Interviewer: The target is a DUF4268 domain-containing protein from Odoribacter: MWSKEEAKELKINFWNGFKRYCSKHKIYRKWVLTGVKIKSTQLKFYADEQKALVLFQIDHKNDLRRYEIYECFQSYRKLMAADCGEDLHWDEDYLGMGERPLSVIYFELKDVNLYHPADWDKIYAFFAEKMPLLEQAYWEYRDLINERIKNS

The starting binder is: MTEEEFNQDFAELKELFNDYKEDQGFDDDKEALAAFAEAHSEFFADKDGKALLAALEQYLKSQ

This is the structural model for those sequences.
Amino acid sequence: MWSKEEAKELKINFWNGFKRYCSKHKIYRKWVLTGVKIKSTQLKFYADEQKALVLFQIDHKNDLRRYEIYECFQSYRKLMAADCGEDLHWDEDYLGMGERPLSVIYFELKDVNLYHPADWDKIYAFFAEKMPLLEQAYWEYRDLINERIKNS
Amino acid sequence: MTEEEFNQDFAELKELFNDYKEDQGFDDDKEALAAFAEAHSEFFADKDGKALLAALEQYLKSQ
């Protein structure tokens, strides 16, 4: 059982560890924060006590706007599935990261725990494997998705 | 993280924050920054991310 302070430090160490993993494996990619130019959308990593995700996250306090943006991604679902693989999941009202629904397009690694350091290399390998697929999809479909958002 | 890497990341972070604030409809930088930090919480979780977030907060206060 981790104290609140120990859990905080462990989370910091987890994310620092991912940067070291990338350096060790000669993965010199920027974290995706700096590249996403689709409204209300983040391309990100996530991990908690039960799972790790690599995802497009569509987040807007107005549910109608969130659904409109999600539908613009949906127009390319078959193409993205062909590029990324059939283990790419789509959920318009995902609650797995908190209480407020998000629209998400994601890969999932089940049964890992961010607070269990023995799981970290498995999570990092999952991140390193899957993020390039979504980054490629972002570059391929960004302008098409943005054009549909503009016309929605 | 080198000074050059930090400065480039910070410039991109400022742009991303401004786009986020406008898109979400925030009027207040403090409220927008809190929501932005939560939306990108994994990026800001390590030492470099915490430094970038702190720099963004300071930049916004200086305007």
């Amino acid at each position: 059982m981790w104290s609140k302070e120990e859990a905080k430090e462990l989370k910091i160490n987890f994310w620092n560890g991912f940067k070291r993993y990338c350096s060790k494996h000669k993965i010199y990619r920027k974290w995706v924060l700096t590249g996403v130019k689709i409204k209300s959308t983040q391309l990100k990593f996530y991990a908690d006590e039960q799972k790790a995700l690599v995802l497009f996250q569509i987040d807007h306090k107005n549910d109608l706007r969130r659904y409109e943006i999600y539908e613009c991604f949906q127009s390319y679902r078959k193409l993205m599935a062909a590029d990324c693989g059939e283990d790419l999941h789509w959920d318009e009202d995902y609650l797995g990261m908190g209480e407020r629904p998000l629209s998400v397009i994601y890969f999932e690694l089940k049964d890992v725990n961010l607070y269990h350091p023995a799981d970290w290399d498995k999570i990092y390998a999952f991140f390193a494997e899957k993020m390039p697929l979504l980054e490629q999809a972002y570059w391929e479909y960004r302008d098409l998705i943005n054009e549909r958002i503009k016309n929605s | 993280m080198t000074e050059e890497e930090f400065n480039q990341d910070f410039a991109e972070l400022k742009e991303l924050f401004n786009d986020y604030k406008e898109d979400q409809g925030f009027d207040d930088d403090k409220e927008a920054l809190a929501a932005f930090a939560e939306a990108h919480s994994e990026f800001f979780a390590d030492k470099d991310g915490k430094a970038l977030l702190a720099a963004l907060e300071q930049y916004l206060k200086s305007q």

Designer: All structures and binding effects discussed here are computed predictions, not laboratory measurements.

Interviewer: The first candidate is A39->S/K47->H. Binder A39 hydrogen-bonds through its backbone to target K44, and K47 grazes target N16. Is the complex more or less stable?

Designer: More stable, by prediction, so this becomes the running best. S39 keeps that bond and adds hydrogen bonds to target Q42, Q57 and D59, while H47 rests against target I12. A small hydroxyl plausibly suits this polar patch, though either replacement could be responsible.

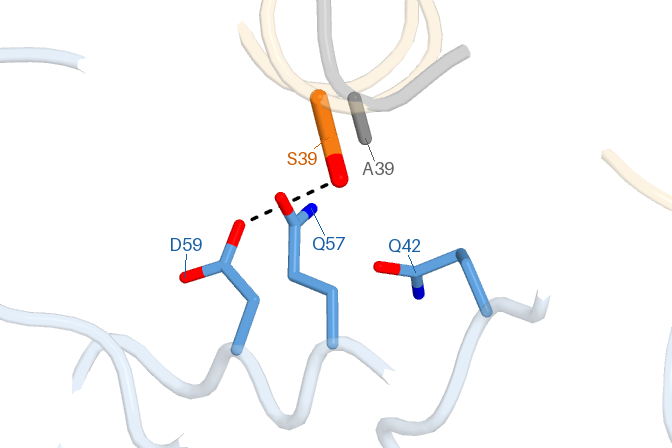
A39->S is shown with the old side chain gray, the new one orange, and target Q42, Q57 and D59 blue. These views use one predicted model apiece and draw its polar contacts as dashes; the text follows the consensus of the predictions, so the two can differ.

Interviewer: Summarise the consequence of E15->N/F26->L. Binder E15 only brushes target K37, as F26 does target K61.

Designer: Greatly reduced predicted binding, with no reliable placement of the binder. Such faint contacts don't explain so large a loss.

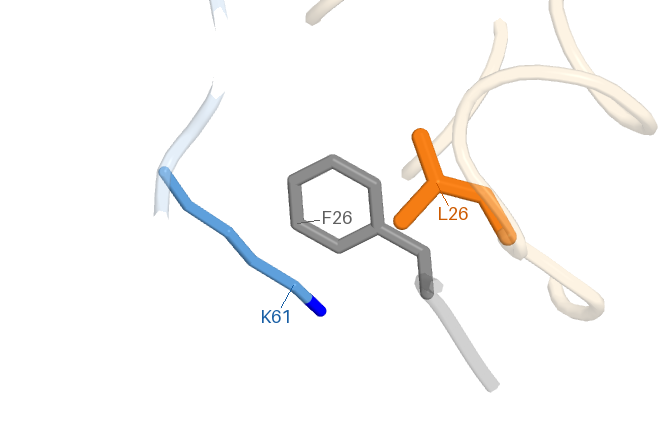
F26->L is shown with target K61.

Interviewer: If we make F26->M alone, at that light contact with target K61, do we lose affinity?

Designer: Yes, predicted affinity falls. Methionine still grazes that lysine, but binder S39 loses its backbone bond to target Q57. The aromatic ring may help shape the binder's loop.

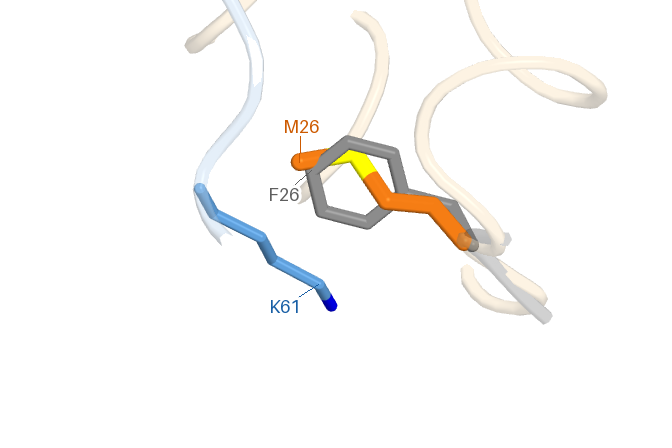
F26->M is shown with target K61.

Interviewer: What do you expect from Q24->L/A45->I? Binder Q24 lies against target H60 and hydrogen-bonds to the backbone of target D59 and K61; A45 touches target W15.

Designer: I expect weaker binding. I45 reaches target K11, I12 and W15, but leucine cannot make glutamine's side-chain bonds, a possible cause. Binder D19 also loses its salt bridge to target K37.

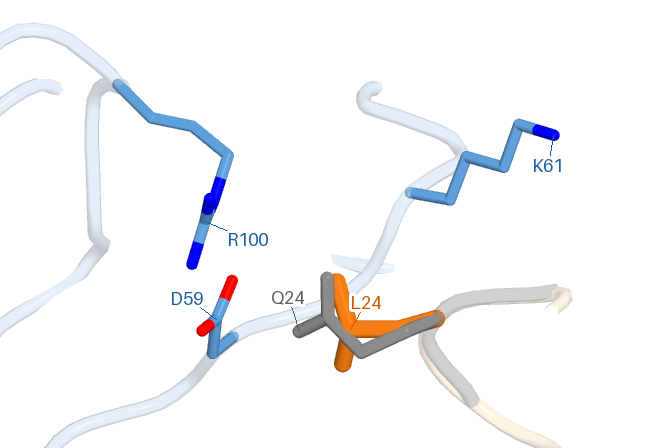
Q24->L is shown with target D59, K61 and R100, the old binder laid onto the new pose.

Interviewer: Would E12->W/D46->N make the complex more or less stable? Binder E12 touches target L33, while D46 meets target W15 and forms a salt bridge with target K19.

Designer: Less stable, as modelled. W12 sits against target G35, N46 against target N16, and binder H47 leaves target I12. Removing two negative charges near a lysine-rich surface may contribute.

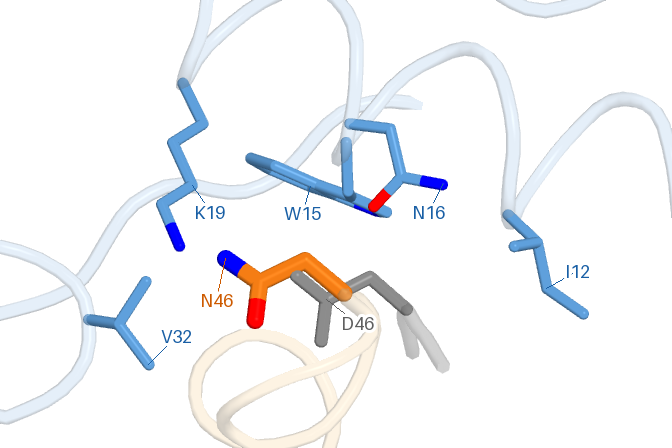
D46->N is shown with target W15, N16 and K19.

Interviewer: Summarise D23->Y/E42->D. Binder D23 touches target K39 and hydrogen-bonds to target S40 and H60. Binder E42 lies against target W15 and Y46 and pairs with target K44.

Designer: Sharply reduced predicted binding, and no trustworthy bound arrangement. Tyrosine may be too bulky for the polar site, or aspartate too short to reach the lysine.

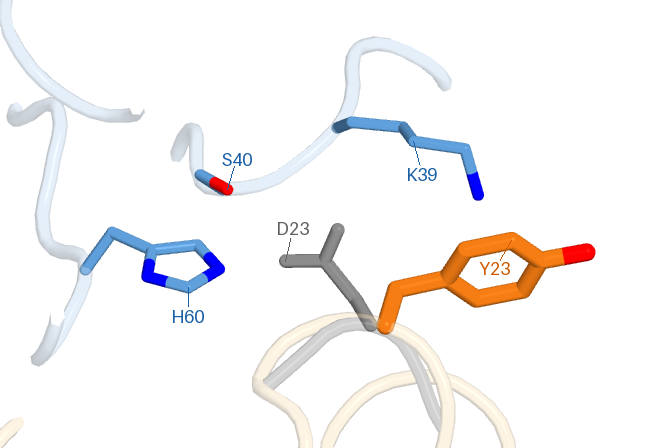
D23->Y is shown with target K39, S40 and H60, the variant laid onto the earlier pose.

Interviewer: Do we lose affinity with D23->H/F43->W? Binder D23 has those same contacts, and F43 nestles against target V32, L33 and K44.

Designer: Yes, predicted affinity falls steeply, and the binder's position is again uncertain. Both side chains grow, so crowding at either site is plausible.

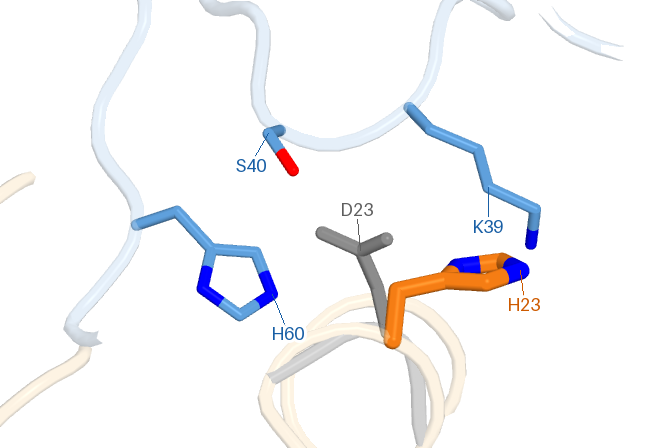
D23->H is shown with target K39, S40 and H60, the variant laid onto the earlier pose.

Interviewer: What should F44->L do to binding? Binder F44, in the second helix, only skims target L33.

Designer: The prediction is that it weakens it. L44 has no lasting target contact, and binder S39 loses bonds to target Q57 and D59. Perhaps the ring holds this helix in position.

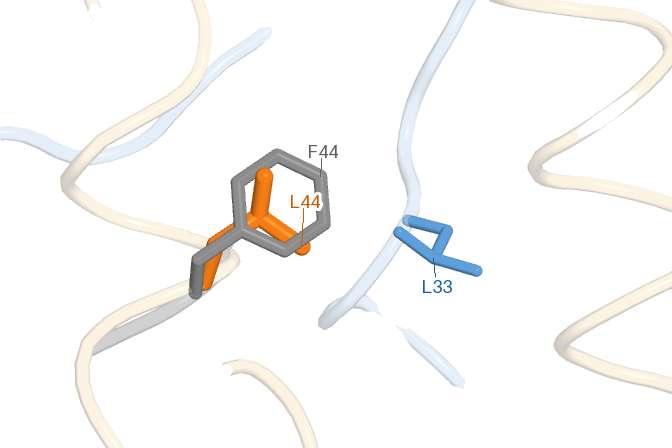
F44->L is shown with target L33.

Interviewer: Is the complex more or less stable with H47->S/K50->M? Both residues sit in the binder's third helix, against target I12.

Designer: More stable in the prediction, making this the running best. S47 hydrogen-bonds to target N16 through both side chain and backbone, while M50 stays on target I12. Each seems well matched, polar to amide and nonpolar to isoleucine, but their contributions can't be separated.

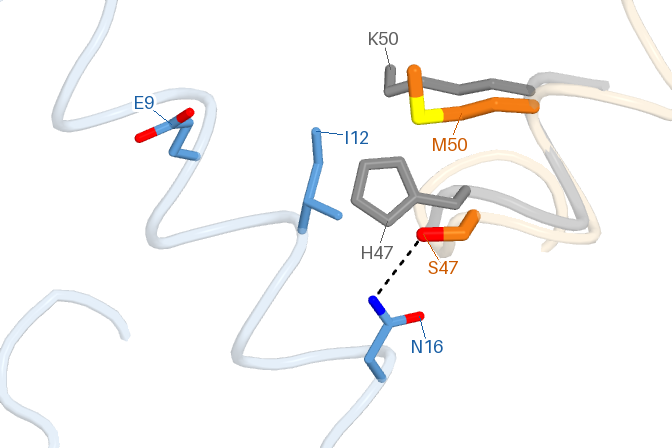
H47->S/K50->M is shown with target E9, I12 and N16.

Interviewer: Summarise F43->Y/D48->L. Binder F43 now leans on target V32, and D48 forms a salt bridge with target K19.

Designer: Reduced binding, as computed. Y43 keeps the valine contact, but L48 hardly reaches the lysine. The lost charge pair is a likely cause, though the added hydroxyl could also matter.

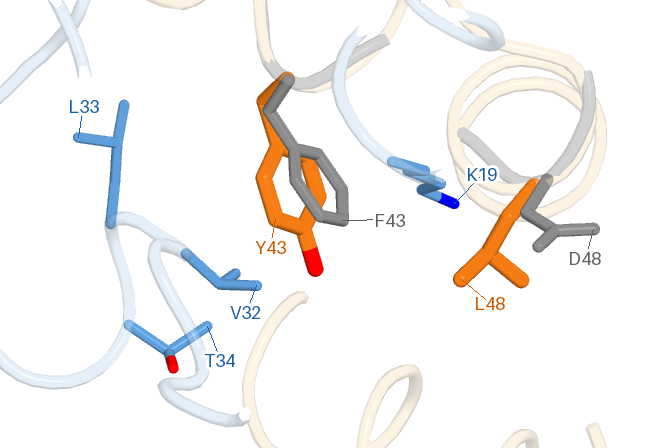
F43->Y/D48->L is shown with target K19, V32, L33 and T34.

Interviewer: Does F26->Y/D46->G cost affinity? Both are in binder loops: F26 grazes target K61, while D46 touches target W15 and N16 and pairs with target K19.

Designer: No, predicted affinity rises, and this becomes the running best. Y26 settles against target K61, whereas G46 gives up the salt bridge and keeps only faint contacts. Tyrosine's closer fit may outweigh that loss, or glycine may ease the turn between helices.

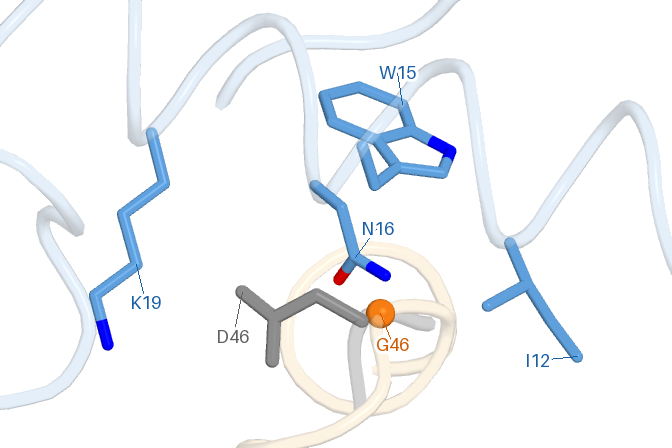
D46->G is shown with target I12, W15, N16 and K19.

Interviewer: What do you expect of E42->W/S47->A? Binder E42 still pairs with target K44 beside target W15 and Y46, and S47 bonds to target N16.

Designer: I expect much weaker binding. W42 spreads over target W15, W31, V32, K44 and F45, while A47 scarcely meets target N16. The broader contact apparently cannot repay the lost salt bridge and hydrogen bonds.

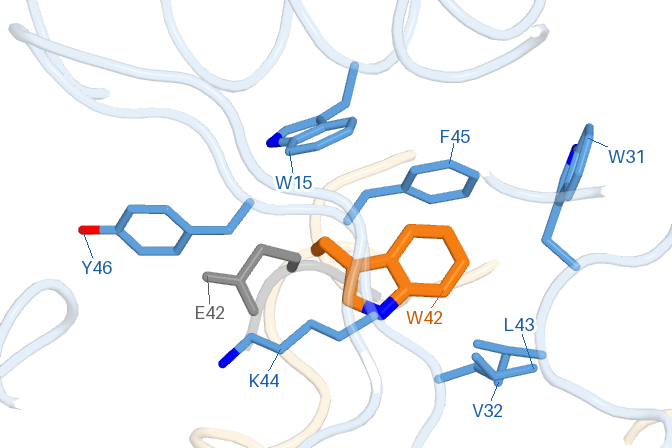
E42->W is shown with target W15, W31, V32, K44 and F45.

Interviewer: Would D23->S/E42->F stabilise or destabilise the complex? These binder residues bond to target S40 and H60, and to target K44, respectively.

Designer: Destabilise it greatly, by prediction. S23 keeps target K39 and H60 but loses target S40, and F42 moves to target T34 with no salt bridge. Either missing carboxylate could explain it.

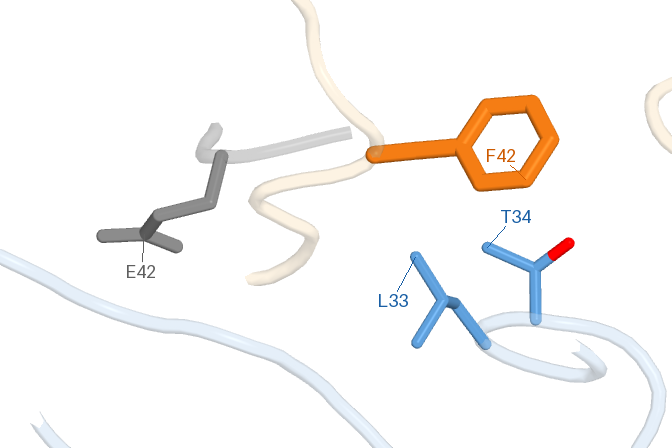
E42->F is shown with target L33 and T34, the old binder laid onto the new pose.

Interviewer: Summarise F10->L. Binder F10, in the first helix, has no consistent target contact.

Designer: Enhanced predicted binding, so it joins the running best. L10 has no consistent contact either, so the interface doesn't explain the gain; the binder's own packing might.

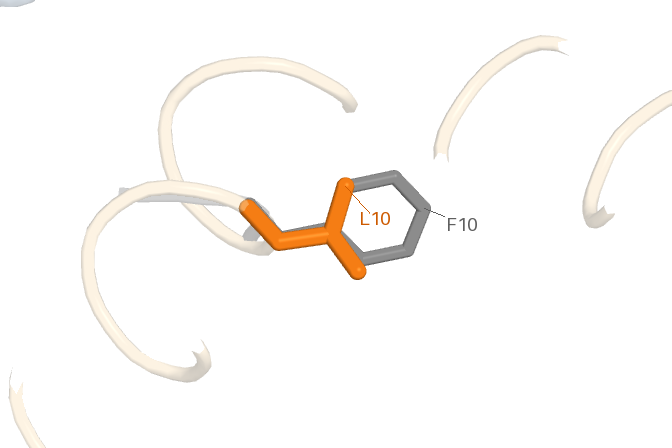
F10->L is shown with no target residue close enough to draw.

Interviewer: If we make A45->I/D48->E, do we lose affinity? Binder A45 touches target W15, and D48 lies against target K19 in a salt bridge.

Designer: Yes, predicted affinity drops sharply. E48 keeps the bridge and I45 adds target K11 and I12, but binder E12 and L16 leave target L33, and Y26 leaves target K61. The extra bulk may shift the binder.

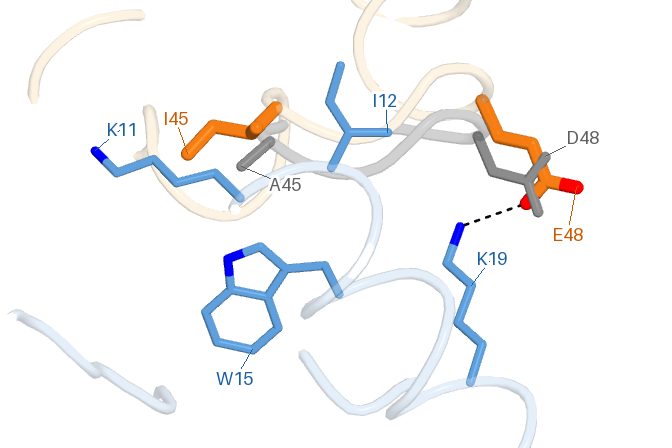
A45->I/D48->E is shown with target K11, I12, W15 and K19.

Interviewer: What would Y20->Q do, if anything? Binder Y20, in the first helix, just brushes target Q42 and D59.

Designer: It is expected to weaken binding. Q20 still grazes target Q42. Although new bonds appear elsewhere, binder E12 loses its salt bridge to target K30, and D23 its bond to target H60. The ring may brace this helix.

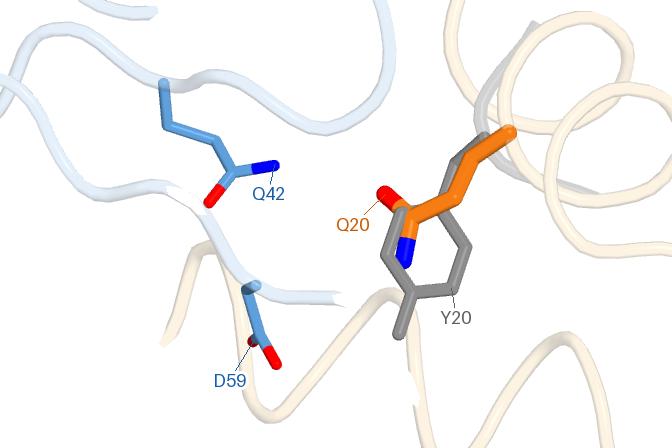
Y20->Q is shown with target Q42 and D59.

Interviewer: Is the complex more or less stable with E12->H/E42->W? Binder E12 pairs with target K30 and touches target L33; E42 pairs with target K44.

Designer: Less stable, as modelled. H12 only skims target L33, and W42 covers target W15, V32, K44 and F45. Both salt bridges disappear, which probably accounts for the decline.

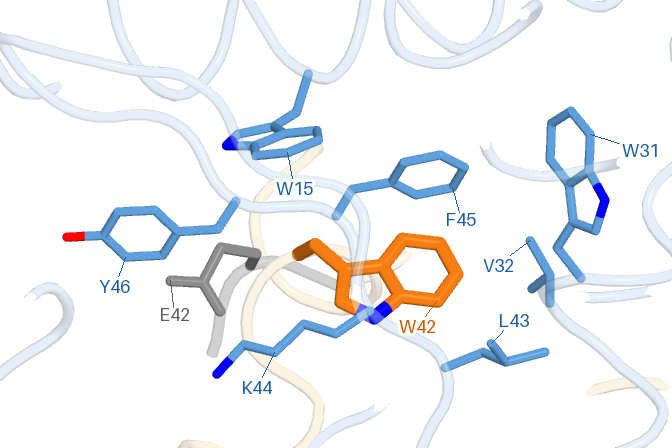
E42->W is shown with target W15, V32, K44 and F45.

Interviewer: Summarise H40->F. Binder H40, in the second helix, rests on target Q42.

Designer: Essentially unaltered predicted binding, so the running best stands. F40 keeps that contact and adds target V32, suggesting either ring fits.

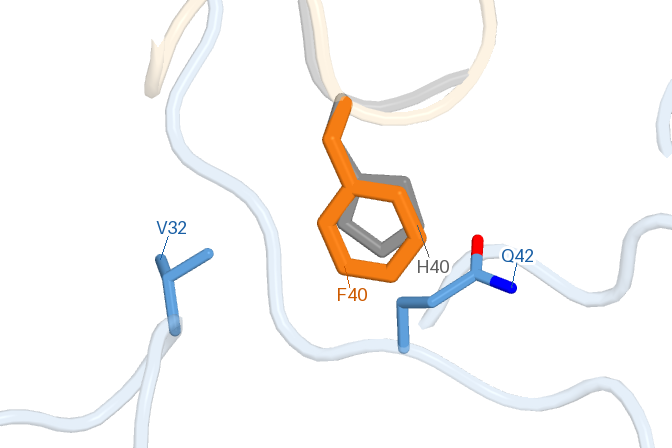
H40->F is shown with target V32 and Q42.

Interviewer: Which design is best overall?

Designer: The one carrying F10->L/F26->Y/A39->S/D46->G/K47->S/K50->M. It is predicted to bind far better than the start, with a confidently modelled interface: MTEEEFNQDLAELKELFNDYKEDQGYDDDKEALAAFAESHSEFFAGSDGMALLAALEQYLKSQ

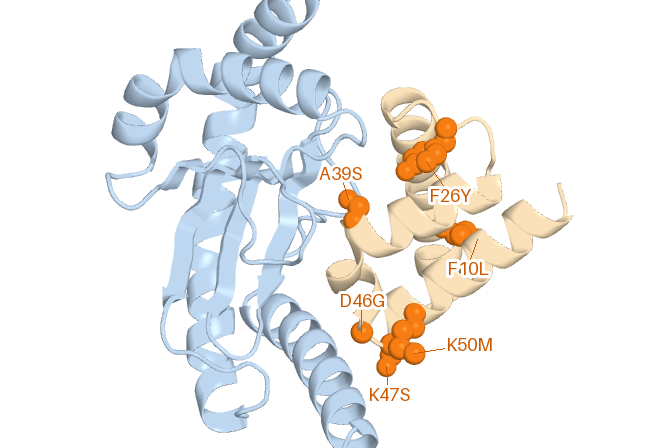
The final complex shows the target pale blue, the binder pale orange, and side chains differing from the start as orange spheres.

Interviewer: What does this target want from a binder?

Designer: The predictions favor acidic side chains facing its lysines: binder D9 and E12 at target K30, D19 at target K37, E42 at target K44, and D48 at target K19. They favor hydrogen bonding from binder D23 to target S40, Q24 to the target's D59–K61 loop, S39 to target Q57 and D59, and S47 to target N16.

Nonpolar contacts complete the interface: binder L13, L16 and F43 around target L33, a small A45 on target W15, and M50 on target I12. The predictions also prefer leucine at binder position 10 and aromatic rings at 20, 26 and 44, even where target contact is slight.

They argue against replacing binder D23 or E42, or enlarging A45, although those replacements only appear in pairs. Above all, they disfavor trading well-placed polar bonds for bulk that merely touches more of the target.